Researcher: A lone tryptophan sits among the helices of this site on our target, region 4 of Sigma-70 from Anaerorhabdus furcosa. The binder is a 75-residue minibinder.

Target sequence: MDIKDIDLLLKSFKWHVKSYYSCSSKLLEINDLLQGGAKSPRFKDRNEAKYQKGTVIYTNNIPELLDEEEKTNKELKFHKFAIDKVHTLILNITFDDLKLIEKYYWYGMTHQKIADQMCLDVSVITKKINKIISNLHSCAMKIRL

Starting binder: MRISPDKLVRLAAIFAEFFREQIKEIKKRIESSSDDDKSERAKQIIKKLFYLFRIAMRFVIDEFYKEIKKESKKD

The two are predicted to dock like this:
Amino acid sequence: MDIKDIDLLLKSFKWHVKSYYSCSSKLLEINDLLQGGAKSPRFKDRNEAKYQKGTVIYTNNIPELLDEEEKTNKELKFHKFAIDKVHTLILNITFDDLKLIEKYYWYGMTHQKIADQMCLDVSVITKKINKIISNLHSCAMKIRL
Amino acid sequence: MRISPDKLVRLAAIFAEFFREQIKEIKKRIESSSDDDKSERAKQIIKKLFYLFRIAMRFVIDEFYKEIKKESKKD
């Protein structure tokens, strides 16, 4: 994992968390539909099942639901893997470094805005962030992520 | 879509379990180490992971509110 990969992973953390939430939400809905369909003794009135769930419900579409479940689980694992990498990377930085990463990468603050908040010169913030990324790169080379 | 506190509670439980699994794995790696400062190192790592979990949950809550807002505009 080089410096460019670390920068991209940190920039994409928010997207991975949001995507993990979306995948999880979708899996809950699929599981509820599969349990409702599997436990219903009669599917005489498809419109009744649709209205009770409050969304368009694909009763009797079990093969499609299972296919979508499989696809969504693969997406979930992809996002989980990325989130786990971020968790592992932050083990090797200080808590103050983590706060700086949060401001820059996840709140989208400019180096100047961060410098203003901390009463430091902007060049100091740029150097601090670059040093954090360099340290993470060194750690990623030493550990097997 | 049926928007309920139950959905948020279920999703929060999934994220809490994910976070708990990560803490267990990291604790295992620290405990297999021979470092004399294992307890302090574990405390600092857990503190950072709780902080990161708080950030992640903020993103989750923001997505939940987007879903609520989107559903009320359709109705």

How do they meet?

Modeller: The binder's first helix lies along the target's Y20, Y21 and L28. Its second runs from the target's L91 and F95, past that tryptophan, W106, to V17 and Y21. Every structure and change in binding here is computed, not measured.

Researcher: The first trial edits the binder with K7E/A56L. Is that beneficial, detrimental or neutral?

Modeller: Neutral, by prediction. In the first helix, K7 gives up a hydrogen bond to the target's S25 and a salt bridge with E29. In the second, L56 keeps alanine's contact with the target's V17 and also reaches F13. Loss and gain may cancel. The starting binder remains the working design.

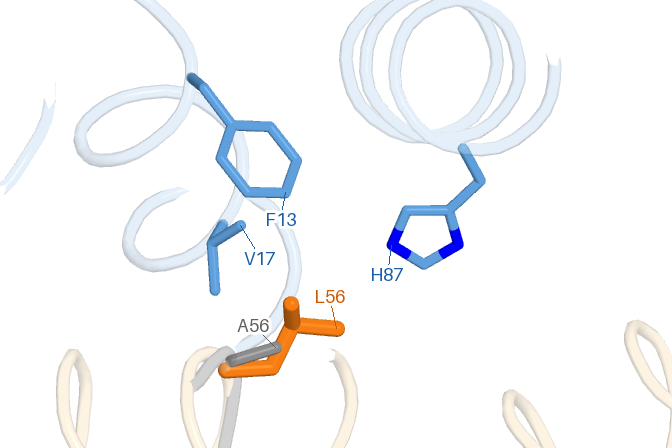
A56L beside the target's F13, V17 and H87, with the old side chain gray, the new one orange and target residues blue. The close-ups each come from a single predicted structure, whose polar contacts are dashed; the description keeps to bonds found in a majority of the models.

Researcher: Does F18Q improve binding over the working design?

Modeller: No, predicted binding is on a par, so F18 stays. This first-helix ring rests against the target's Y20, K80, I83 and D84, while glutamine keeps only Y20. The other contacts seem to contribute little.

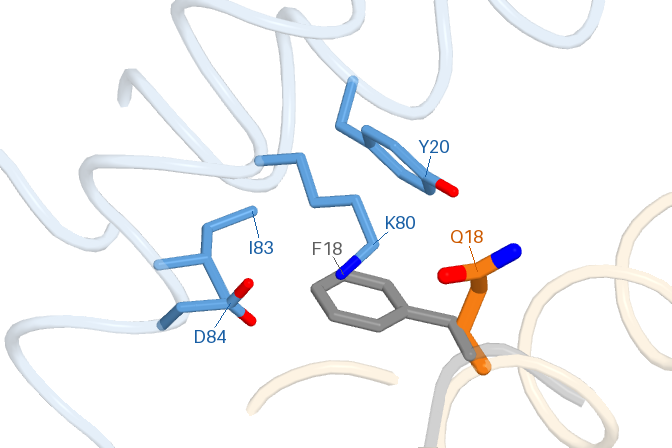
F18Q with the target's Y20, K80, I83 and D84.

Researcher: What is the effect of I55F/E67L on binding?

Modeller: Strongly negative in the prediction, and both edits are dropped. In the second helix, I55 sits against the target's E102 and W106, and E67 hydrogen-bonds to Y21. The variant has no reliable modelled placement, so its contacts are unknown. Crowding by the new ring or loss of that bond could be responsible.

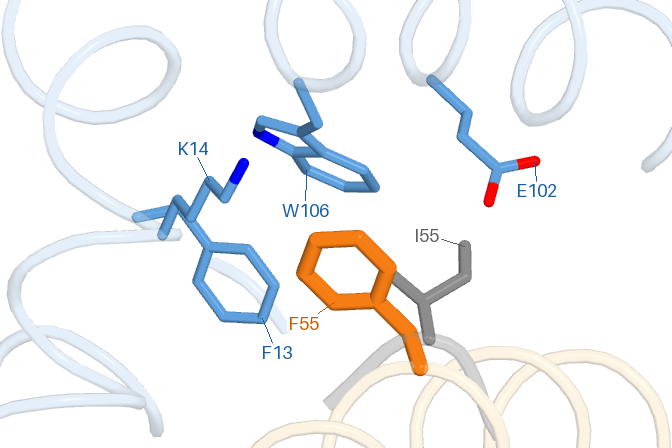
I55F with the target's F13, K14, E102 and W106.

Researcher: Does E63Y/F64N damage the interface?

Modeller: Yes, predicted binding suffers, and neither edit is kept. Late in the second helix, Y63 still touches the target's K18 and Y21 but cannot form glutamate's salt bridge with K18. N64 hydrogen-bonds to Y21, which phenylalanine only grazed. The lost charge pairing may matter, though the binder's K7 and L11 also lose contacts around the target's S25.

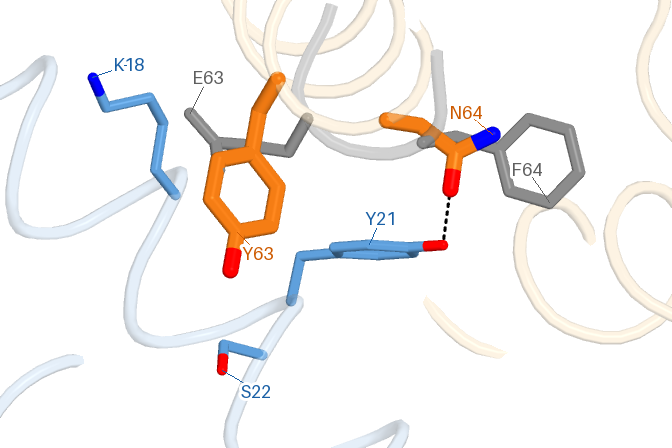
E63Y and F64N with the target's K18, Y21 and S22.

Researcher: Is L49I/L52A likely to gain or lose affinity?

Modeller: It is predicted to lose affinity, so both leucines stay. Midway along the second helix, L52 nestles among the target's F13, H87 and W106, whereas alanine only brushes H87 and I90. Position 49 shifts from the target's H87 to L91. A gap left beside the aromatic rings is a plausible cause, but the edits aren't separated.

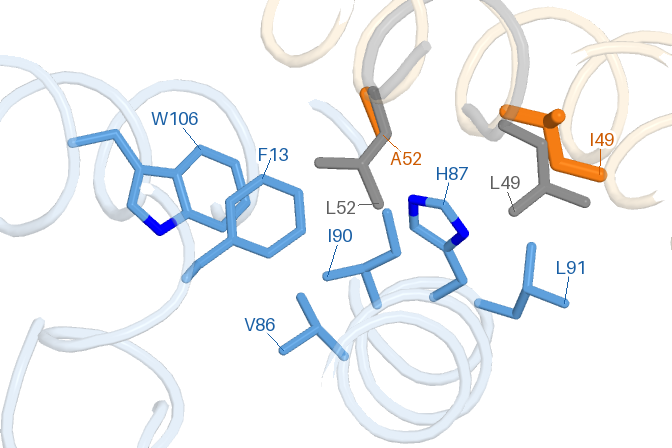
L49I and L52A with the target's F13, V86, H87, I90, L91 and W106.

Researcher: Which label fits K7M/L11S: beneficial, detrimental or neutral?

Modeller: Detrimental, as modelled, and the pair is discarded. M7 touches the target's S25 but loses lysine's hydrogen bond and salt bridge. L11 spans the target's Y21, S24, S25 and L28, while the small serine keeps Y21 and hydrogen-bonds to S25. The binder's E63 and E67 also lose Y21. One new bond probably cannot repay so much lost contact.

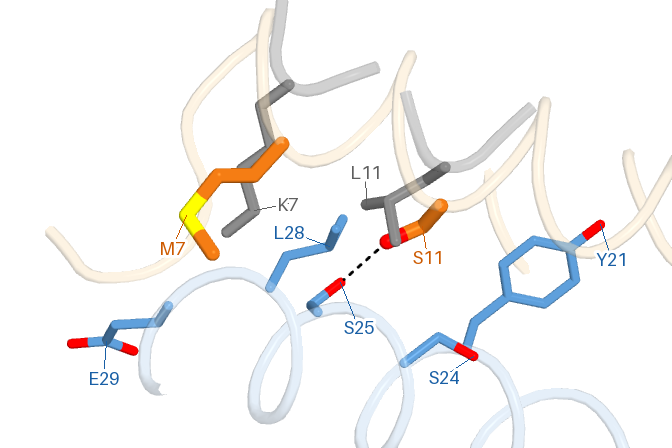
K7M and L11S with the target's Y21, S24, S25, L28 and E29.

Researcher: Does I55N bind better than the working design?

Modeller: No, predicted binding declines sharply, and I55 stays. Asparagine makes hydrogen bonds to the target's E102 and Y107 but loses isoleucine's contact with W106. This lone edit suggests that nonpolar cover for the tryptophan is worth more than those bonds. Given the earlier I55F pair, shape may matter too.

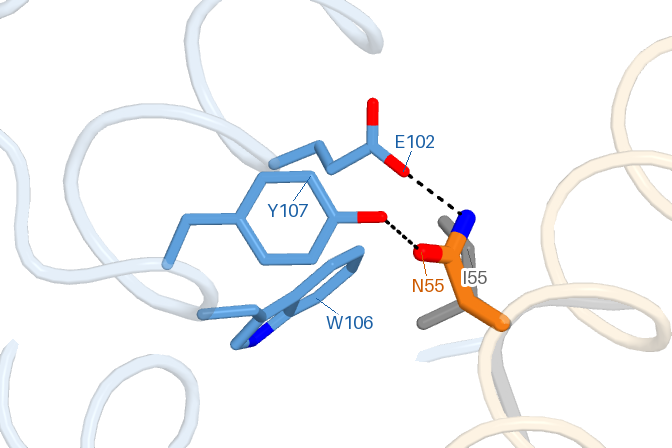
I55N with the target's E102, W106 and Y107.

Researcher: What does R2S do to binding?

Modeller: Nothing, by prediction, and it isn't adopted. Position 2 is in a loop at the binder's start, where neither arginine nor serine keeps a lasting contact with the target.

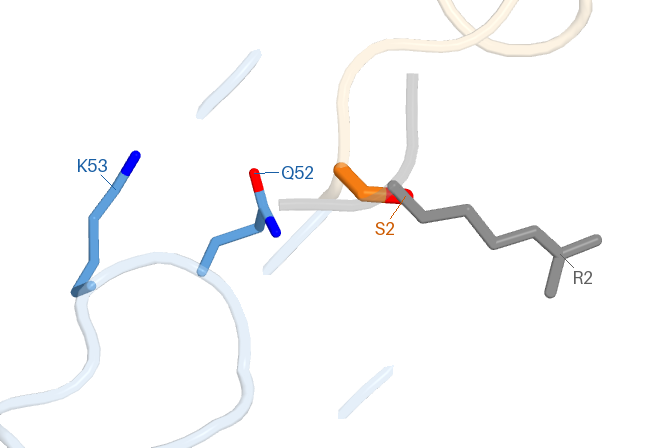
R2S with the target's Q52 and K53.

Researcher: Does L52F/F59D harm the interface?

Modeller: Yes, binding is expected to suffer badly, so the working design stands. F52 keeps the target's F13 and H87 and reaches V86 and I90, but loses W106. Further along the helix, F59 covers the target's F13, K14 and V17. Aspartate forms a salt bridge with K14 but abandons F13 and V17. Either edit could be costly, since each gives up nonpolar contact around the target's aromatic cluster.

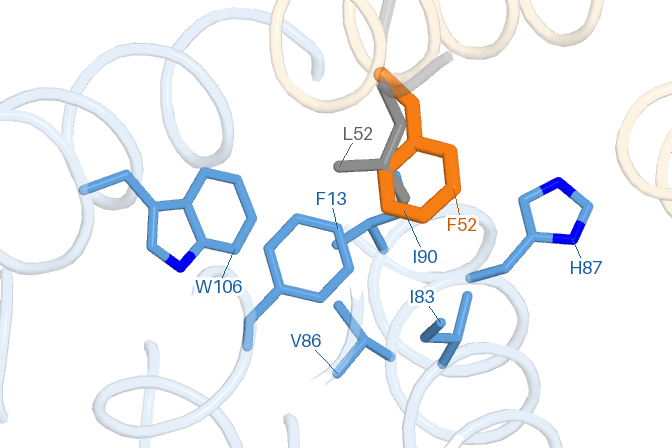
L52F with the target's F13, I83, V86, H87, I90 and W106.

Researcher: Would I45F gain or lose affinity?

Modeller: Likely neither; predicted affinity holds, and I45 stays. Early in the second helix, isoleucine touches the target's L91. Phenylalanine adds I90, and the binder's R29 gains a hydrogen bond to the target's T88. There seems to be room for a ring, but no reward.

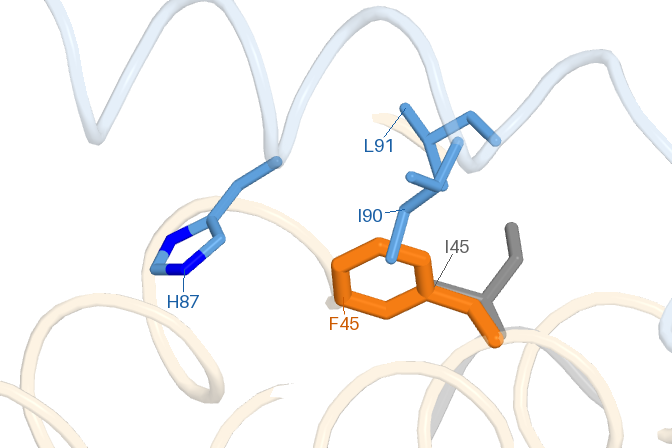
I45F with the target's H87, I90 and L91.

Researcher: Is E21A/K48L beneficial, detrimental or neutral?

Modeller: Beneficial, in the prediction, and it becomes the working design. The binder's E21 only grazes the target's K80, and alanine makes no steady contact. K48 hydrogen-bonds to the target's backbone at I90, L91 and I93, but lies among nonpolar side chains. Leucine gives up those bonds and settles against I90, L91, F95 and L98. Sparing this greasy patch a partly buried charge may explain the gain, although E21A could contribute.

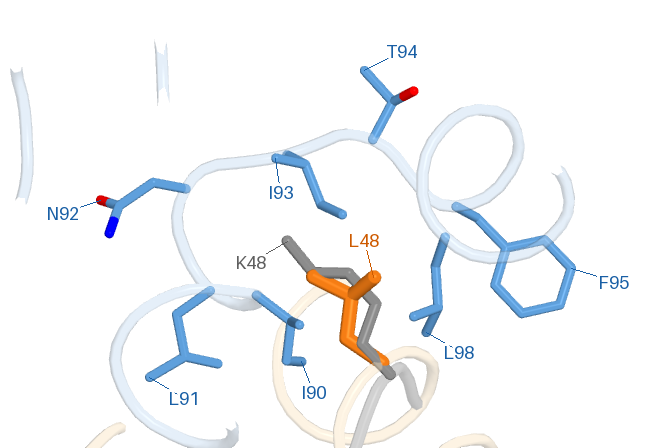
K48L with the target's I90, L91, N92, I93, T94, F95 and L98.

Researcher: Against that working design, does R10S/R41M improve binding?

Modeller: No, computed binding declines, and both arginines stay. In the first helix, R10 lies along the target's L28 and E29 and forms a salt bridge with D32, while serine scarcely reaches L28. R41 hydrogen-bonds to the backbone of the target's L91, and methionine has no lasting contact. Both edits remove a polar anchor, so either may be responsible.

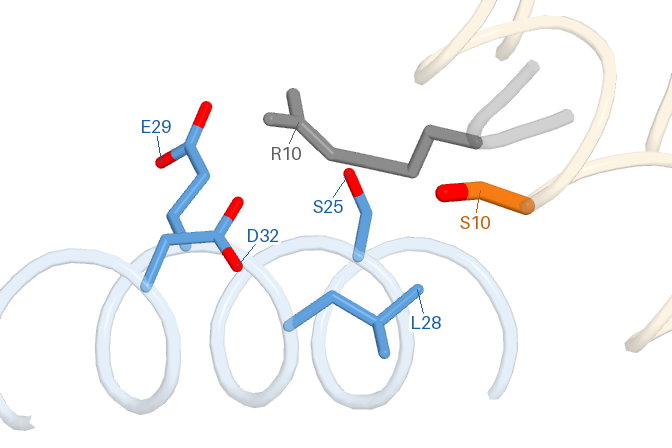
R10S with the target's S25, L28, E29 and D32.

Researcher: What is the effect of R10S/F59M?

Modeller: Negative, as predicted, so it is set aside. S10 again loses the bridge to the target's D32. M59 keeps phenylalanine's contacts with the target's F13, K14, V17 and W106, losing only K18. R10S is common to this setback and the previous one, which points toward the arginine without isolating it.

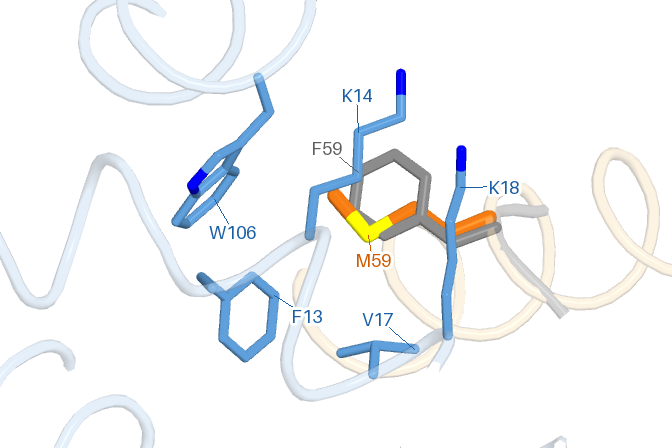
F59M with the target's F13, K14, V17, K18 and W106.

Researcher: Does F64Y damage the interface?

Modeller: Yes, modelled binding suffers, and F64 stays. In the working design its ring rests on the target's Y21, which tyrosine hardly touches. The binder's I14 also loses the target's S25, and R29 its bond to T88. A polar group may be unwelcome here, which would also fit the earlier pair containing F64N.

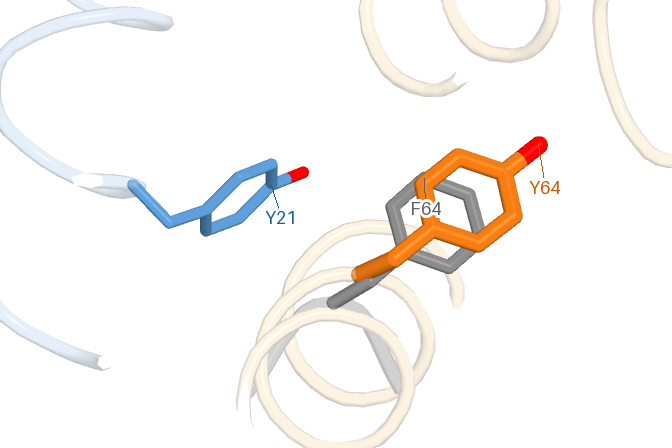
F64Y with the target's Y21.

Researcher: Is Q22N likely to gain or lose affinity?

Modeller: It is predicted to gain affinity, and joins E21A/K48L in the working design. In the first helix, Q22 hydrogen-bonds to the target's H87, while the shorter asparagine makes no steady target contact. The contacts don't explain this gain.

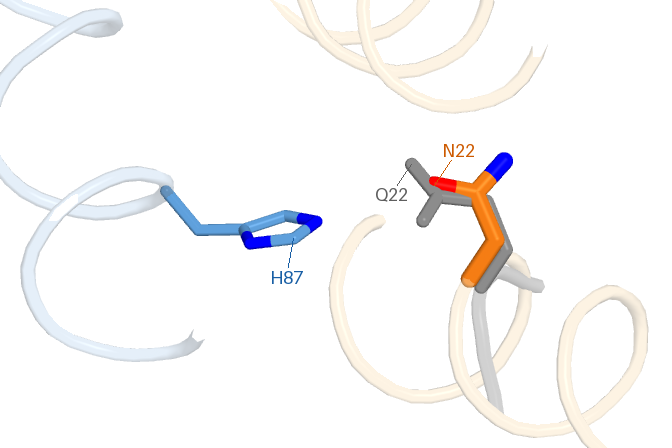
Q22N with the target's H87.

Researcher: Would you call L49T beneficial, detrimental or neutral?

Modeller: Neutral, by prediction, so L49 stays. Leucine touches the target's H87 and L91. Threonine loses L91 but keeps H87 and hydrogen-bonds to it, apparently an even trade beside a ring that can take polar or nonpolar partners.

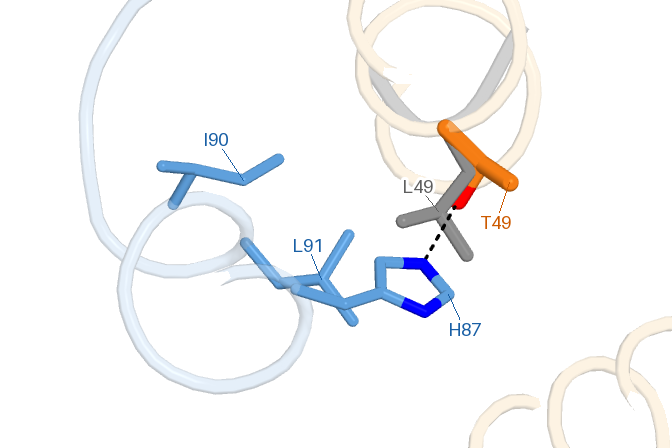
L49T with the target's H87, I90 and L91.

Researcher: Does L52F/F64Y improve on the working design?

Modeller: No, predicted binding declines steeply, and neither edit is kept. F52 retains leucine's contacts with the target's F13, H87, I90 and W106 and adds V86, and Y64 stays against Y21. Yet the binder's R29 and R41 lose their hydrogen bonds to the target, and I14 loses S25. F64Y alone cost less, though before Q22N, so the bulkier F52 may be nudging the helices out of place.

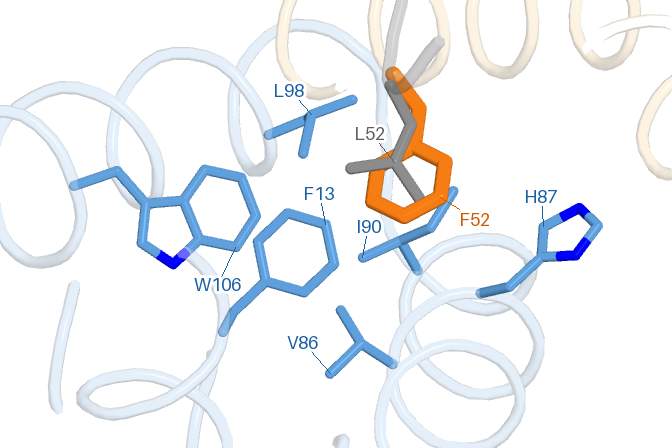
L52F with the target's F13, V86, H87, I90, L98 and W106.

Researcher: Which design comes out best overall?

Modeller: The one carrying E21A/Q22N/K48L. Its predicted binding is far better than the starting binder's, and its interface is modelled with confidence.

Final binder: MRISPDKLVRLAAIFAEFFRANIKEIKKRIESSSDDDKSERAKQIIKLLFYLFRIAMRFVIDEFYKEIKKESKKD

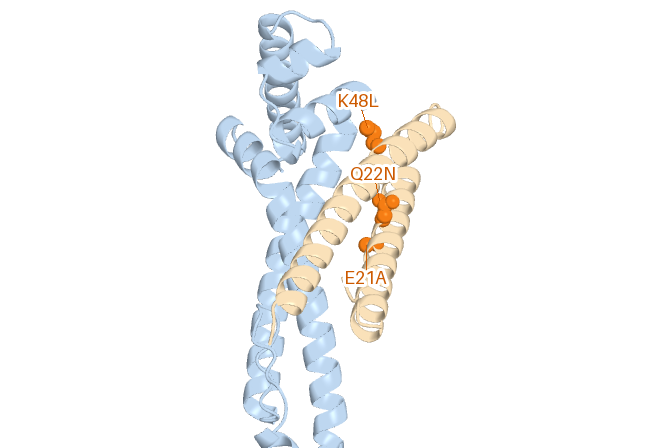
The final complex, with the target pale blue, the binder pale orange and side chains that differ from the start as orange spheres.

Researcher: What does this target want from a binder?

Modeller: The predictions favor a nonpolar stripe of well-fitted side chains along the binder's second helix. That means leucine at 48 for the target's I90, L91, F95 and L98, leucine at 52 and isoleucine at 55 against W106, phenylalanine at 59 over F13 and V17, and phenylalanine at 64 beside Y21. The evidence at 55 and 64 includes single edits, while the rest comes from pairs.

Around that stripe, they favor keeping the binder's R10 near the target's D32, R41 at the backbone of L91, and E63 and E67 near K18 and Y21, again on paired evidence. In the first helix, they favor retaining L11 and using alanine at 21 and asparagine at 22. Binder positions 2, 18, 45 and 49 tolerate the replacements tried.

They disfavor shrinking or enlarging 52, adding a ring at 55, or making 55, 59 or 64 polar. A new hydrogen bond or salt bridge is no sure gain here, especially when it costs nonpolar contact around the target's F13 and W106.